Side-chain preferences of a nanobody against a cyanobacterial ribonuclease P protein

The surface this nanobody covers is mostly loop: a stretch near the N-terminus, an acidic, proline-containing segment, the end of a helix with the loop that follows it, and part of the C-terminal tail. It belongs to the ribonuclease P protein component from Cyanobacteriota. All structures here are computed models, and the binding outcomes are predictions drawn from them, not measurements.

Target sequence: MLPQENRLKHRRDFDAVYQRGFRRGSRCFTLRALKCPEQPTRIGISISKKVSKRAVIRNRIKRQVRSILRSFLPRTKPGYAIVIGVRIEATECDYSQYLQELEQLLVKAEVLNGN

Starting nanobody: QLQLVESGGGLVQAGGSLRLSCTASGSTGNMGWFRQGPGKEREFVAYIREDGGSTYYADSVKGRFTISRDNAKNTLYLQMNSLKSEDTAVYYCAAPSASSPNGFVWGKGTRVTVSS

Numbering runs sequentially along each chain, not by an antibody scheme. At the start, binder Phe104 lies against target Glu38, Gln39 and Pro40, and that glutamate also meets binder Trp106 and forms a salt bridge with binder Arg42. Binder Phe44 and Tyr47 rest on target Pro78, while binder Arg49 and Tyr56 engage the stretch just before it. Binder Pro96 and Ala98 reach the target's N-terminal loop. Each design is made from, and compared with, the best one so far: the incumbent.

1. Y56W/F104E is predicted to be deleterious. In the incumbent, binder Tyr56 hydrogen-bonds to the backbone of target Arg75 and Thr76 and lies against Thr76, Lys77 and Asn113. The variant cannot be placed reliably. Tryptophan lacks the hydroxyl, and a glutamate replacing binder Phe104 would face the like charge of target Glu38, so either change could be responsible.

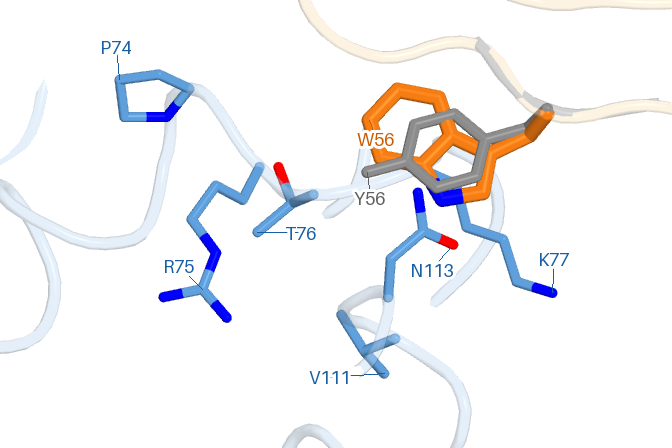
Y56W laid onto the incumbent's pose, with the old side chain gray, the new one orange, and target residues, including Arg75, Thr76, Lys77 and Asn113, blue. These views use one predicted model apiece and draw its polar contacts as dashes; the discussion ignores those that don't recur across predictions.

2. With S54R/A98E, the modelled interface deteriorates. Binder Ser54 only grazes target Pro74 and Arg75, while binder Ala98 sits against target Gln4. No dependable pose emerges for the variant. An arginine near target Arg75 may be repelled, or glutamate may not fit where alanine does.

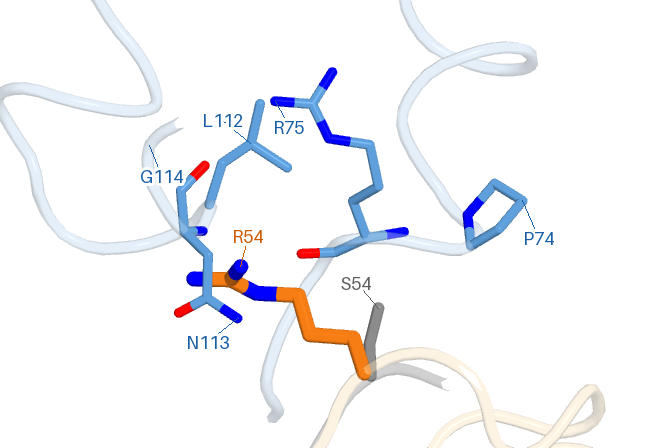
S54R overlaid on the incumbent's pose, near target Pro74, Arg75 and Asn113.

3. P96F/A98Y is predicted to destabilize the complex. Binder Pro96 contacts target Glu5 and Pro40, and binder Ala98 contacts target Gln4. Aromatic rings may crowd these compact sites, and losing proline may loosen the binder's loop, but the new arrangement is too uncertain to tell.

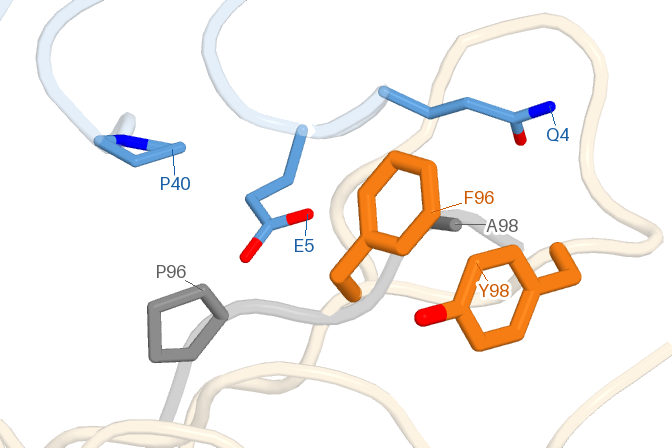
P96F and A98Y with target Gln4, Glu5 and Pro40.

4. Y47N, a single change, is predicted to be deleterious. Binder Tyr47 rests on target Pro78, and with asparagine the nanobody has no well-defined placement. Aromatic faces pair well with proline rings, and a short polar amide probably cannot supply the same surface.

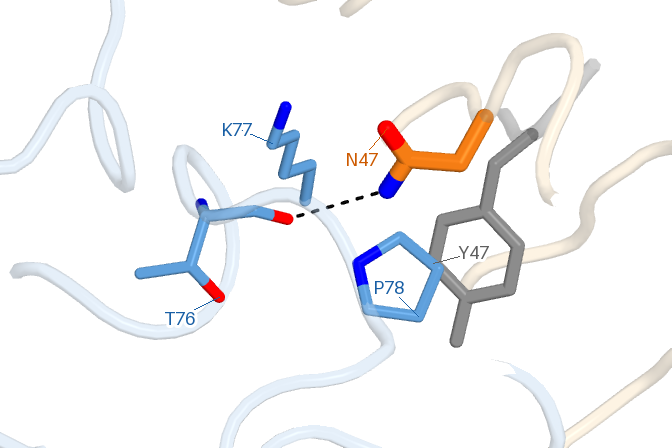
Y47N beside target Thr76, Lys77 and Pro78.

5. Y47T puts threonine at the same position, and the modelled interface deteriorates. No trustworthy pose shows a replacement for the contact with target Pro78. Threonine has a hydroxyl but no ring, so both substitutions suggest that tyrosine's reach and flat face are what matter.

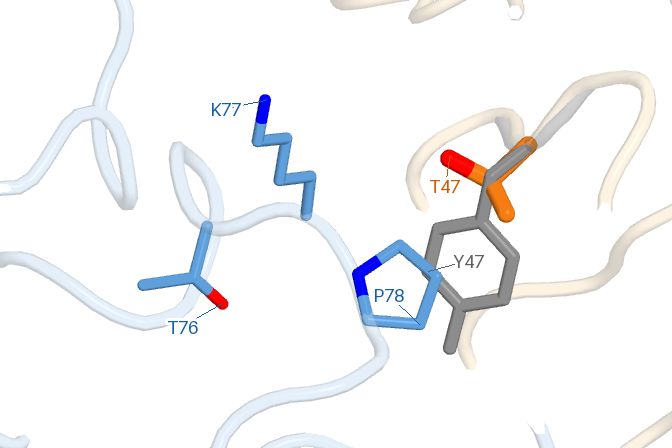
Y47T superimposed on the incumbent's pose, with target Thr76, Lys77 and Pro78.

6. F104T is predicted to destabilize the complex. Binder Phe104 spans target Glu38, Gln39 and Pro40, whereas the threonine variant cannot be positioned with confidence. A small branched side chain probably covers too little of this loop.

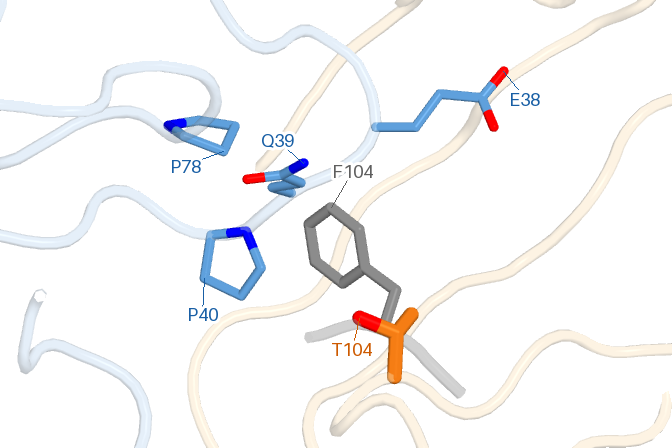
F104T laid onto the incumbent's pose, with target Glu38, Gln39, Pro40 and Pro78.

7. F104Y adds a hydroxyl to the ring and is predicted to be deleterious. Tyrosine could in principle make the same contacts with target Glu38 through Pro40, yet its pose is uncertain. Perhaps the ring tip has no room or partner for a polar group, though the contacts do not settle this.

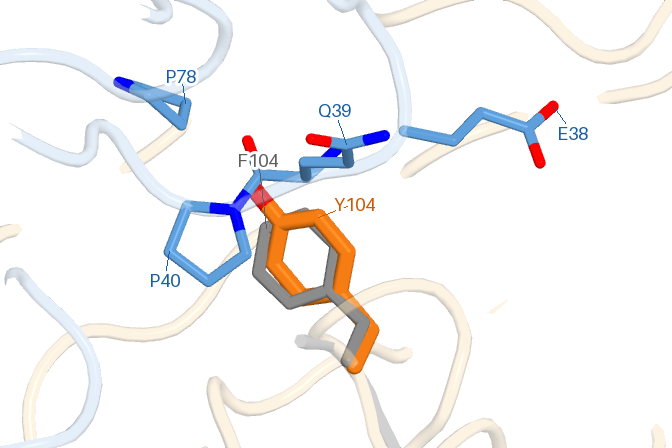
F104Y overlaid on the incumbent's pose, with target Glu38, Gln39, Pro40 and Pro78.

8. Under G103E/F104N, the modelled interface deteriorates. Binder Gly103 makes only glancing contact with Pro40 and Arg42 of the target, and the variant has no reliable placement that would show a salt bridge there. Losing the ring of binder Phe104 may be enough to explain this, although replacing glycine could also strain the loop.

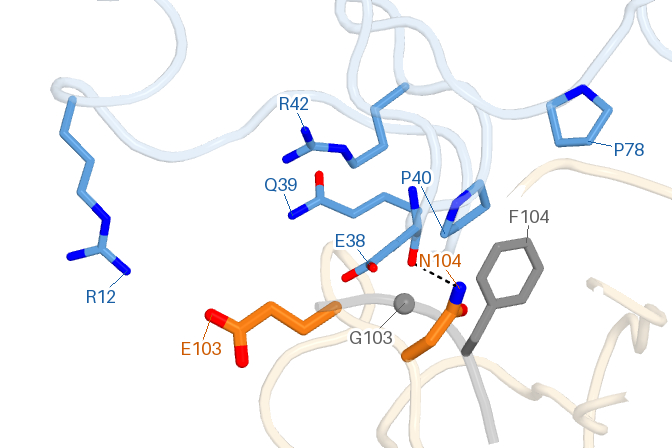
G103E and F104N with target Glu38, Gln39, Pro40 and Arg42.

9. N30R is predicted to destabilize the complex. Binder Asn30 just brushes target Glu5, so an arginine might seem able to pair with that acid, but no convincing pose results. So light an original contact does not explain the outcome; the added bulk is one possible cause.

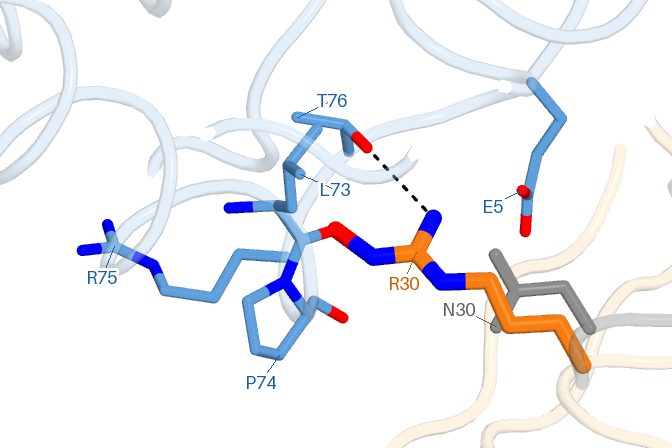
N30R with target Glu5 and Leu73 through Thr76.

10. The pair P96R/F104N is predicted to be deleterious. Both original binder residues touch target Pro40, and binder Pro96 also meets target Glu5. The variant's placement is unresolved. Polar replacements plausibly remove nonpolar cover from the target proline, but their effects cannot be separated. The starting nanobody is still the incumbent.

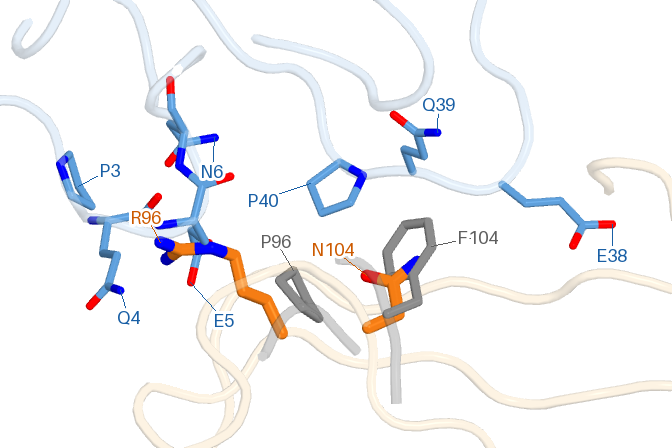
P96R and F104N laid onto the incumbent's pose, near target Gln4, Glu5 and Glu38 through Pro40.

11. With R49N, the modelled interface improves greatly. Binder Arg49 lies against target Pro74 and hydrogen-bonds to the backbone of Leu73 and Thr76, as well as to the Thr76 side chain. Binder Asn49 merely skims target Pro74, so the local contacts do not explain the gain. One inference is that accommodating a long, charged side chain near target Arg75 and Lys77 costs more than its hydrogen bonds repay. R49N is carried forward in the new incumbent.

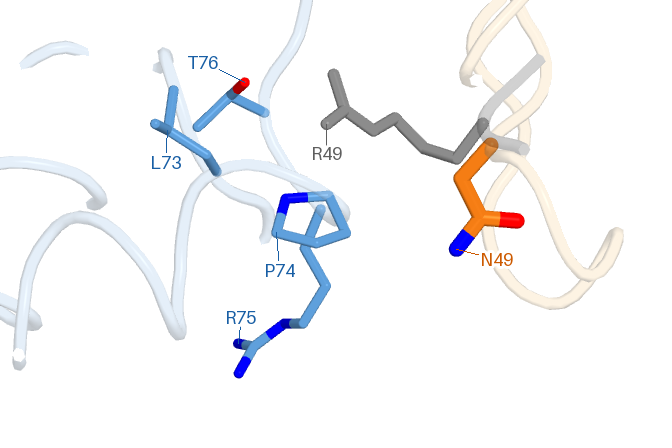
R49N with target Leu73, Pro74, Arg75 and Thr76.

12. N49I/S54I is predicted to be beneficial. Binder Asn49 and Ser54 hardly reach target Pro74 and Arg75, respectively, whereas both isoleucines settle against Arg75, plausibly using the nonpolar part of its side chain. Elsewhere, binder Tyr56 gains a hydrogen bond to the backbone of target Asn113, and binder Phe104 gains contact with target Pro78. Binder Phe34 loses a contact with target Glu38, and binder Pro96 leaves target Glu5 and Pro40. Neither isoleucine can be credited alone, and both pass into the new incumbent.

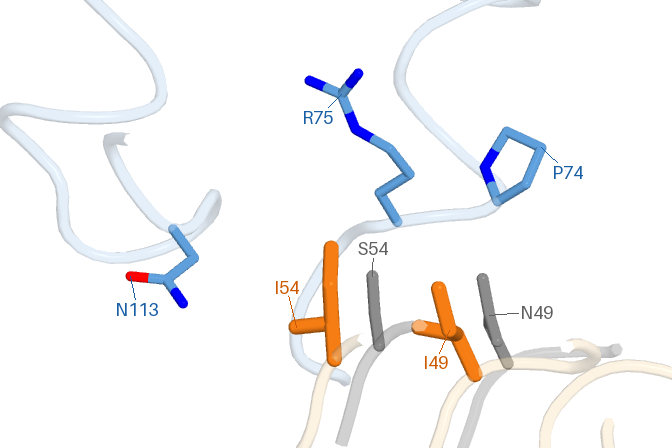
N49I and S54I with target Pro74, Arg75 and Asn113.

13. N102K/F104Q is predicted to destabilize the complex severely. Binder Asn102 only skirts target Glu38, Gln39 and Pro40, while binder Phe104 now covers those residues and Pro78. The variant has no dependable pose. Any attraction between lysine and target Glu38 seems insufficient to offset the missing ring, and the lysine may carry its own cost.

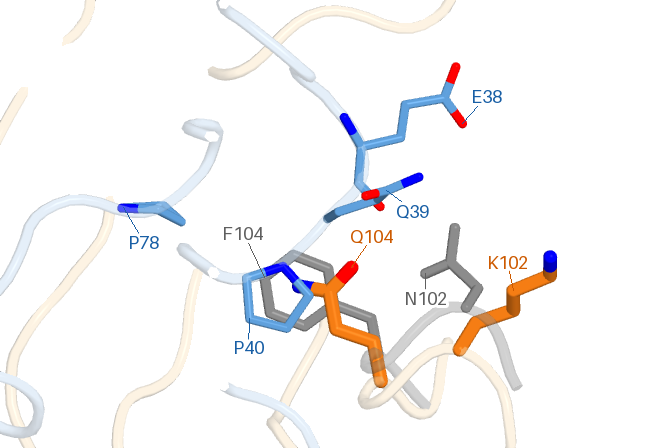
N102K and F104Q superimposed on the incumbent's pose, with target Glu38, Gln39, Pro40 and Pro78.

14. With N30Y/F104V, the modelled interface deteriorates sharply. In this incumbent, binder Asn30 hydrogen-bonds to the backbone of target Pro74, a bond that tyrosine may disrupt. Valine keeps binder position 104 nonpolar but is probably too short to bridge target Pro40 and Pro78. Both readings are tentative, since the variant cannot be reliably placed.

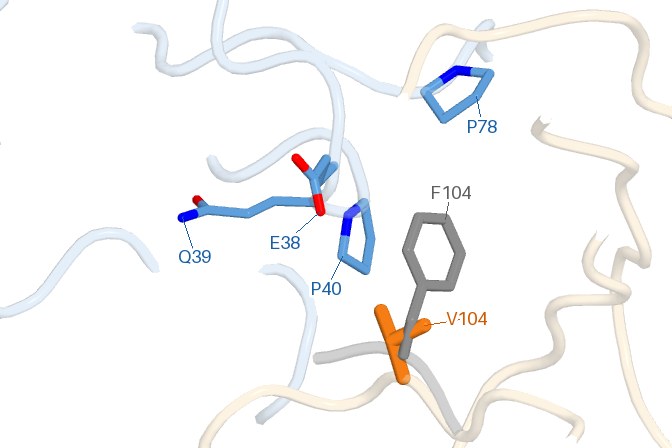
F104V laid onto the incumbent's pose, with target Glu38, Gln39, Pro40 and Pro78.

15. Y47W/F104N is predicted to be strongly deleterious. Binder Tyr47 and Phe104 both lean on target Pro78, and changing them together leaves the pose undetermined. The result fits the other losses of Phe104, so it says little about whether tryptophan alone could serve at binder position 47.

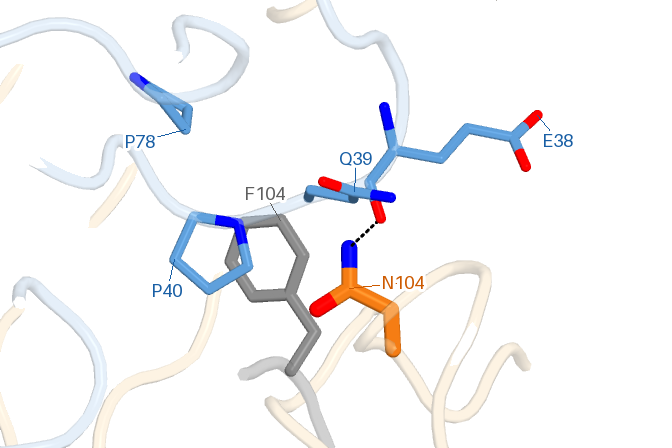
F104N with target Glu38, Gln39, Pro40 and Pro78.

16. Y56Q is predicted to destabilize the complex greatly. Binder Tyr56 hydrogen-bonds to the backbone of target Arg75 and Asn113 while lying against Thr76, Lys77 and Asn113. Glutamine can also form hydrogen bonds, yet it yields no credible pose. This isolated change suggests that the site needs a rigid, broad ring along with the polar group.

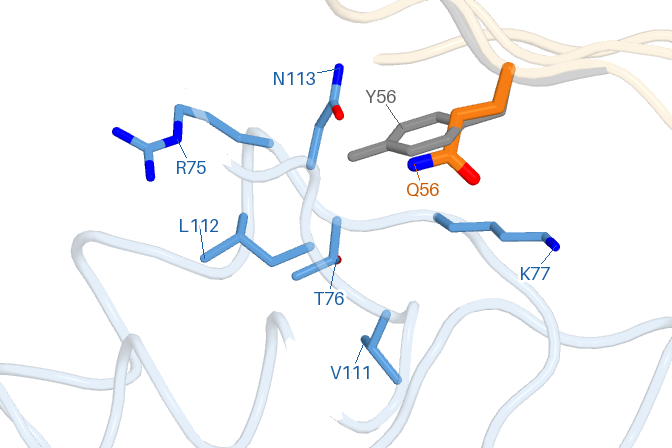
Y56Q overlaid on the incumbent's pose, near target Arg75, Thr76, Lys77 and Asn113.

17. Under Y47M/Y56Q, the modelled interface deteriorates by a wide margin. The nanobody adopts a different pose, in which binder Met47 and Gln56 both touch target Leu99 and Gln56 hydrogen-bonds to target Glu103. These contacts are a poor exchange for those around target Arg75 through Pro78, which suggests that the tyrosines help hold the nanobody at its original site.

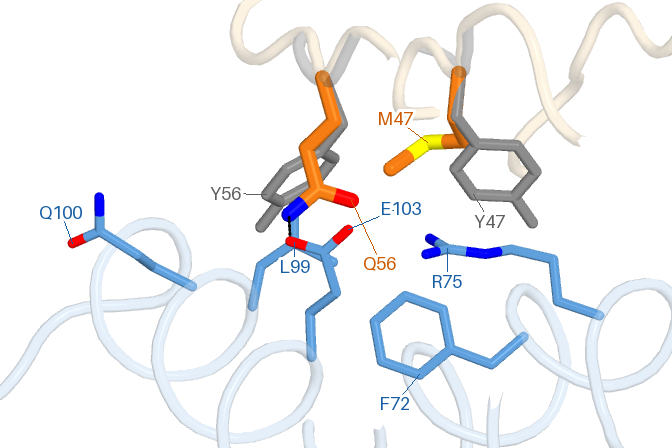
Y47M and Y56Q with the incumbent laid onto the variant's pose, near target Phe72, Arg75, Leu99 and Glu103.

18. I49W/Y56M is predicted to be highly deleterious. Binder Ile49 fits against target Arg75, where tryptophan may be too bulky, and methionine offers neither the ring nor the hydroxyl of binder Tyr56. No reliable arrangement emerges. Because replacing Tyr56 alone is already very costly, the tryptophan's share is unknown.

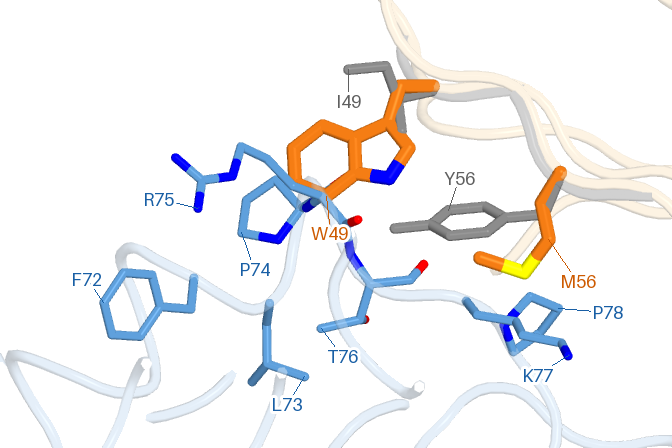
I49W and Y56M laid onto the incumbent's pose, with target Phe72 through Pro78.

The best of the series is design 12, which differs from the start by R49I/S54I. Its interface is modelled with confidence, and its predicted binding is far better than that of the starting nanobody.

Final sequence: QLQLVESGGGLVQAGGSLRLSCTASGSTGNMGWFRQGPGKEREFVAYIIEDGGITYYADSVKGRFTISRDNAKNTLYLQMNSLKSEDTAVYYCAAPSASSPNGFVWGKGTRVTVSS

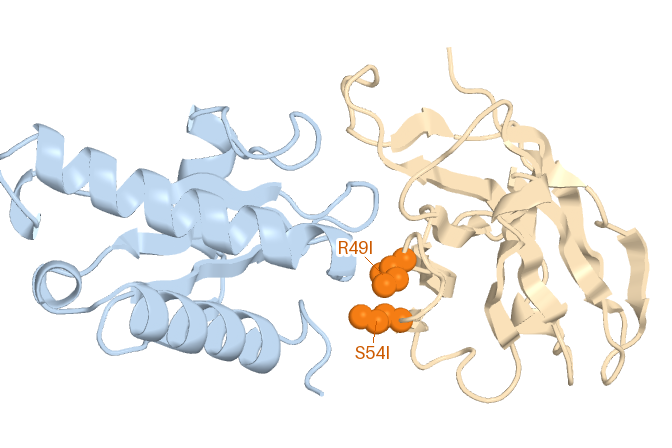
The whole final complex, with the target pale blue, the binder pale orange and the changed side chains, Ile49 and Ile54, as orange spheres.

The predictions favor a binder that lays aromatic rings across this target's loops. Binder position 104 wants phenylalanine over target Glu38, Gln39, Pro40 and Pro78. Binder position 47 wants tyrosine on target Pro78, and position 56 wants tyrosine to combine packing with hydrogen bonds to the backbone of target Arg75 and Asn113. At binder positions 49 and 54, the favored pair is medium-sized and nonpolar, with isoleucines against target Arg75.

Around that core, the best model keeps binder Asn30 on the backbone of target Pro74 and a small Ala98 against target Gln4. Binder Arg42 and Trp106 meet target Glu38, and binder Phe44 meets target Pro78, although no design tests those binder positions.

The predictions argue against arginine at binder position 49, despite its hydrogen bonds, and at position 30. They also disfavor smaller polar substitutes for the tyrosines and every tested replacement of Phe104, even tyrosine. Bulky or charged residues at binder positions 96 and 98 look unpromising too, though that evidence comes only from paired changes.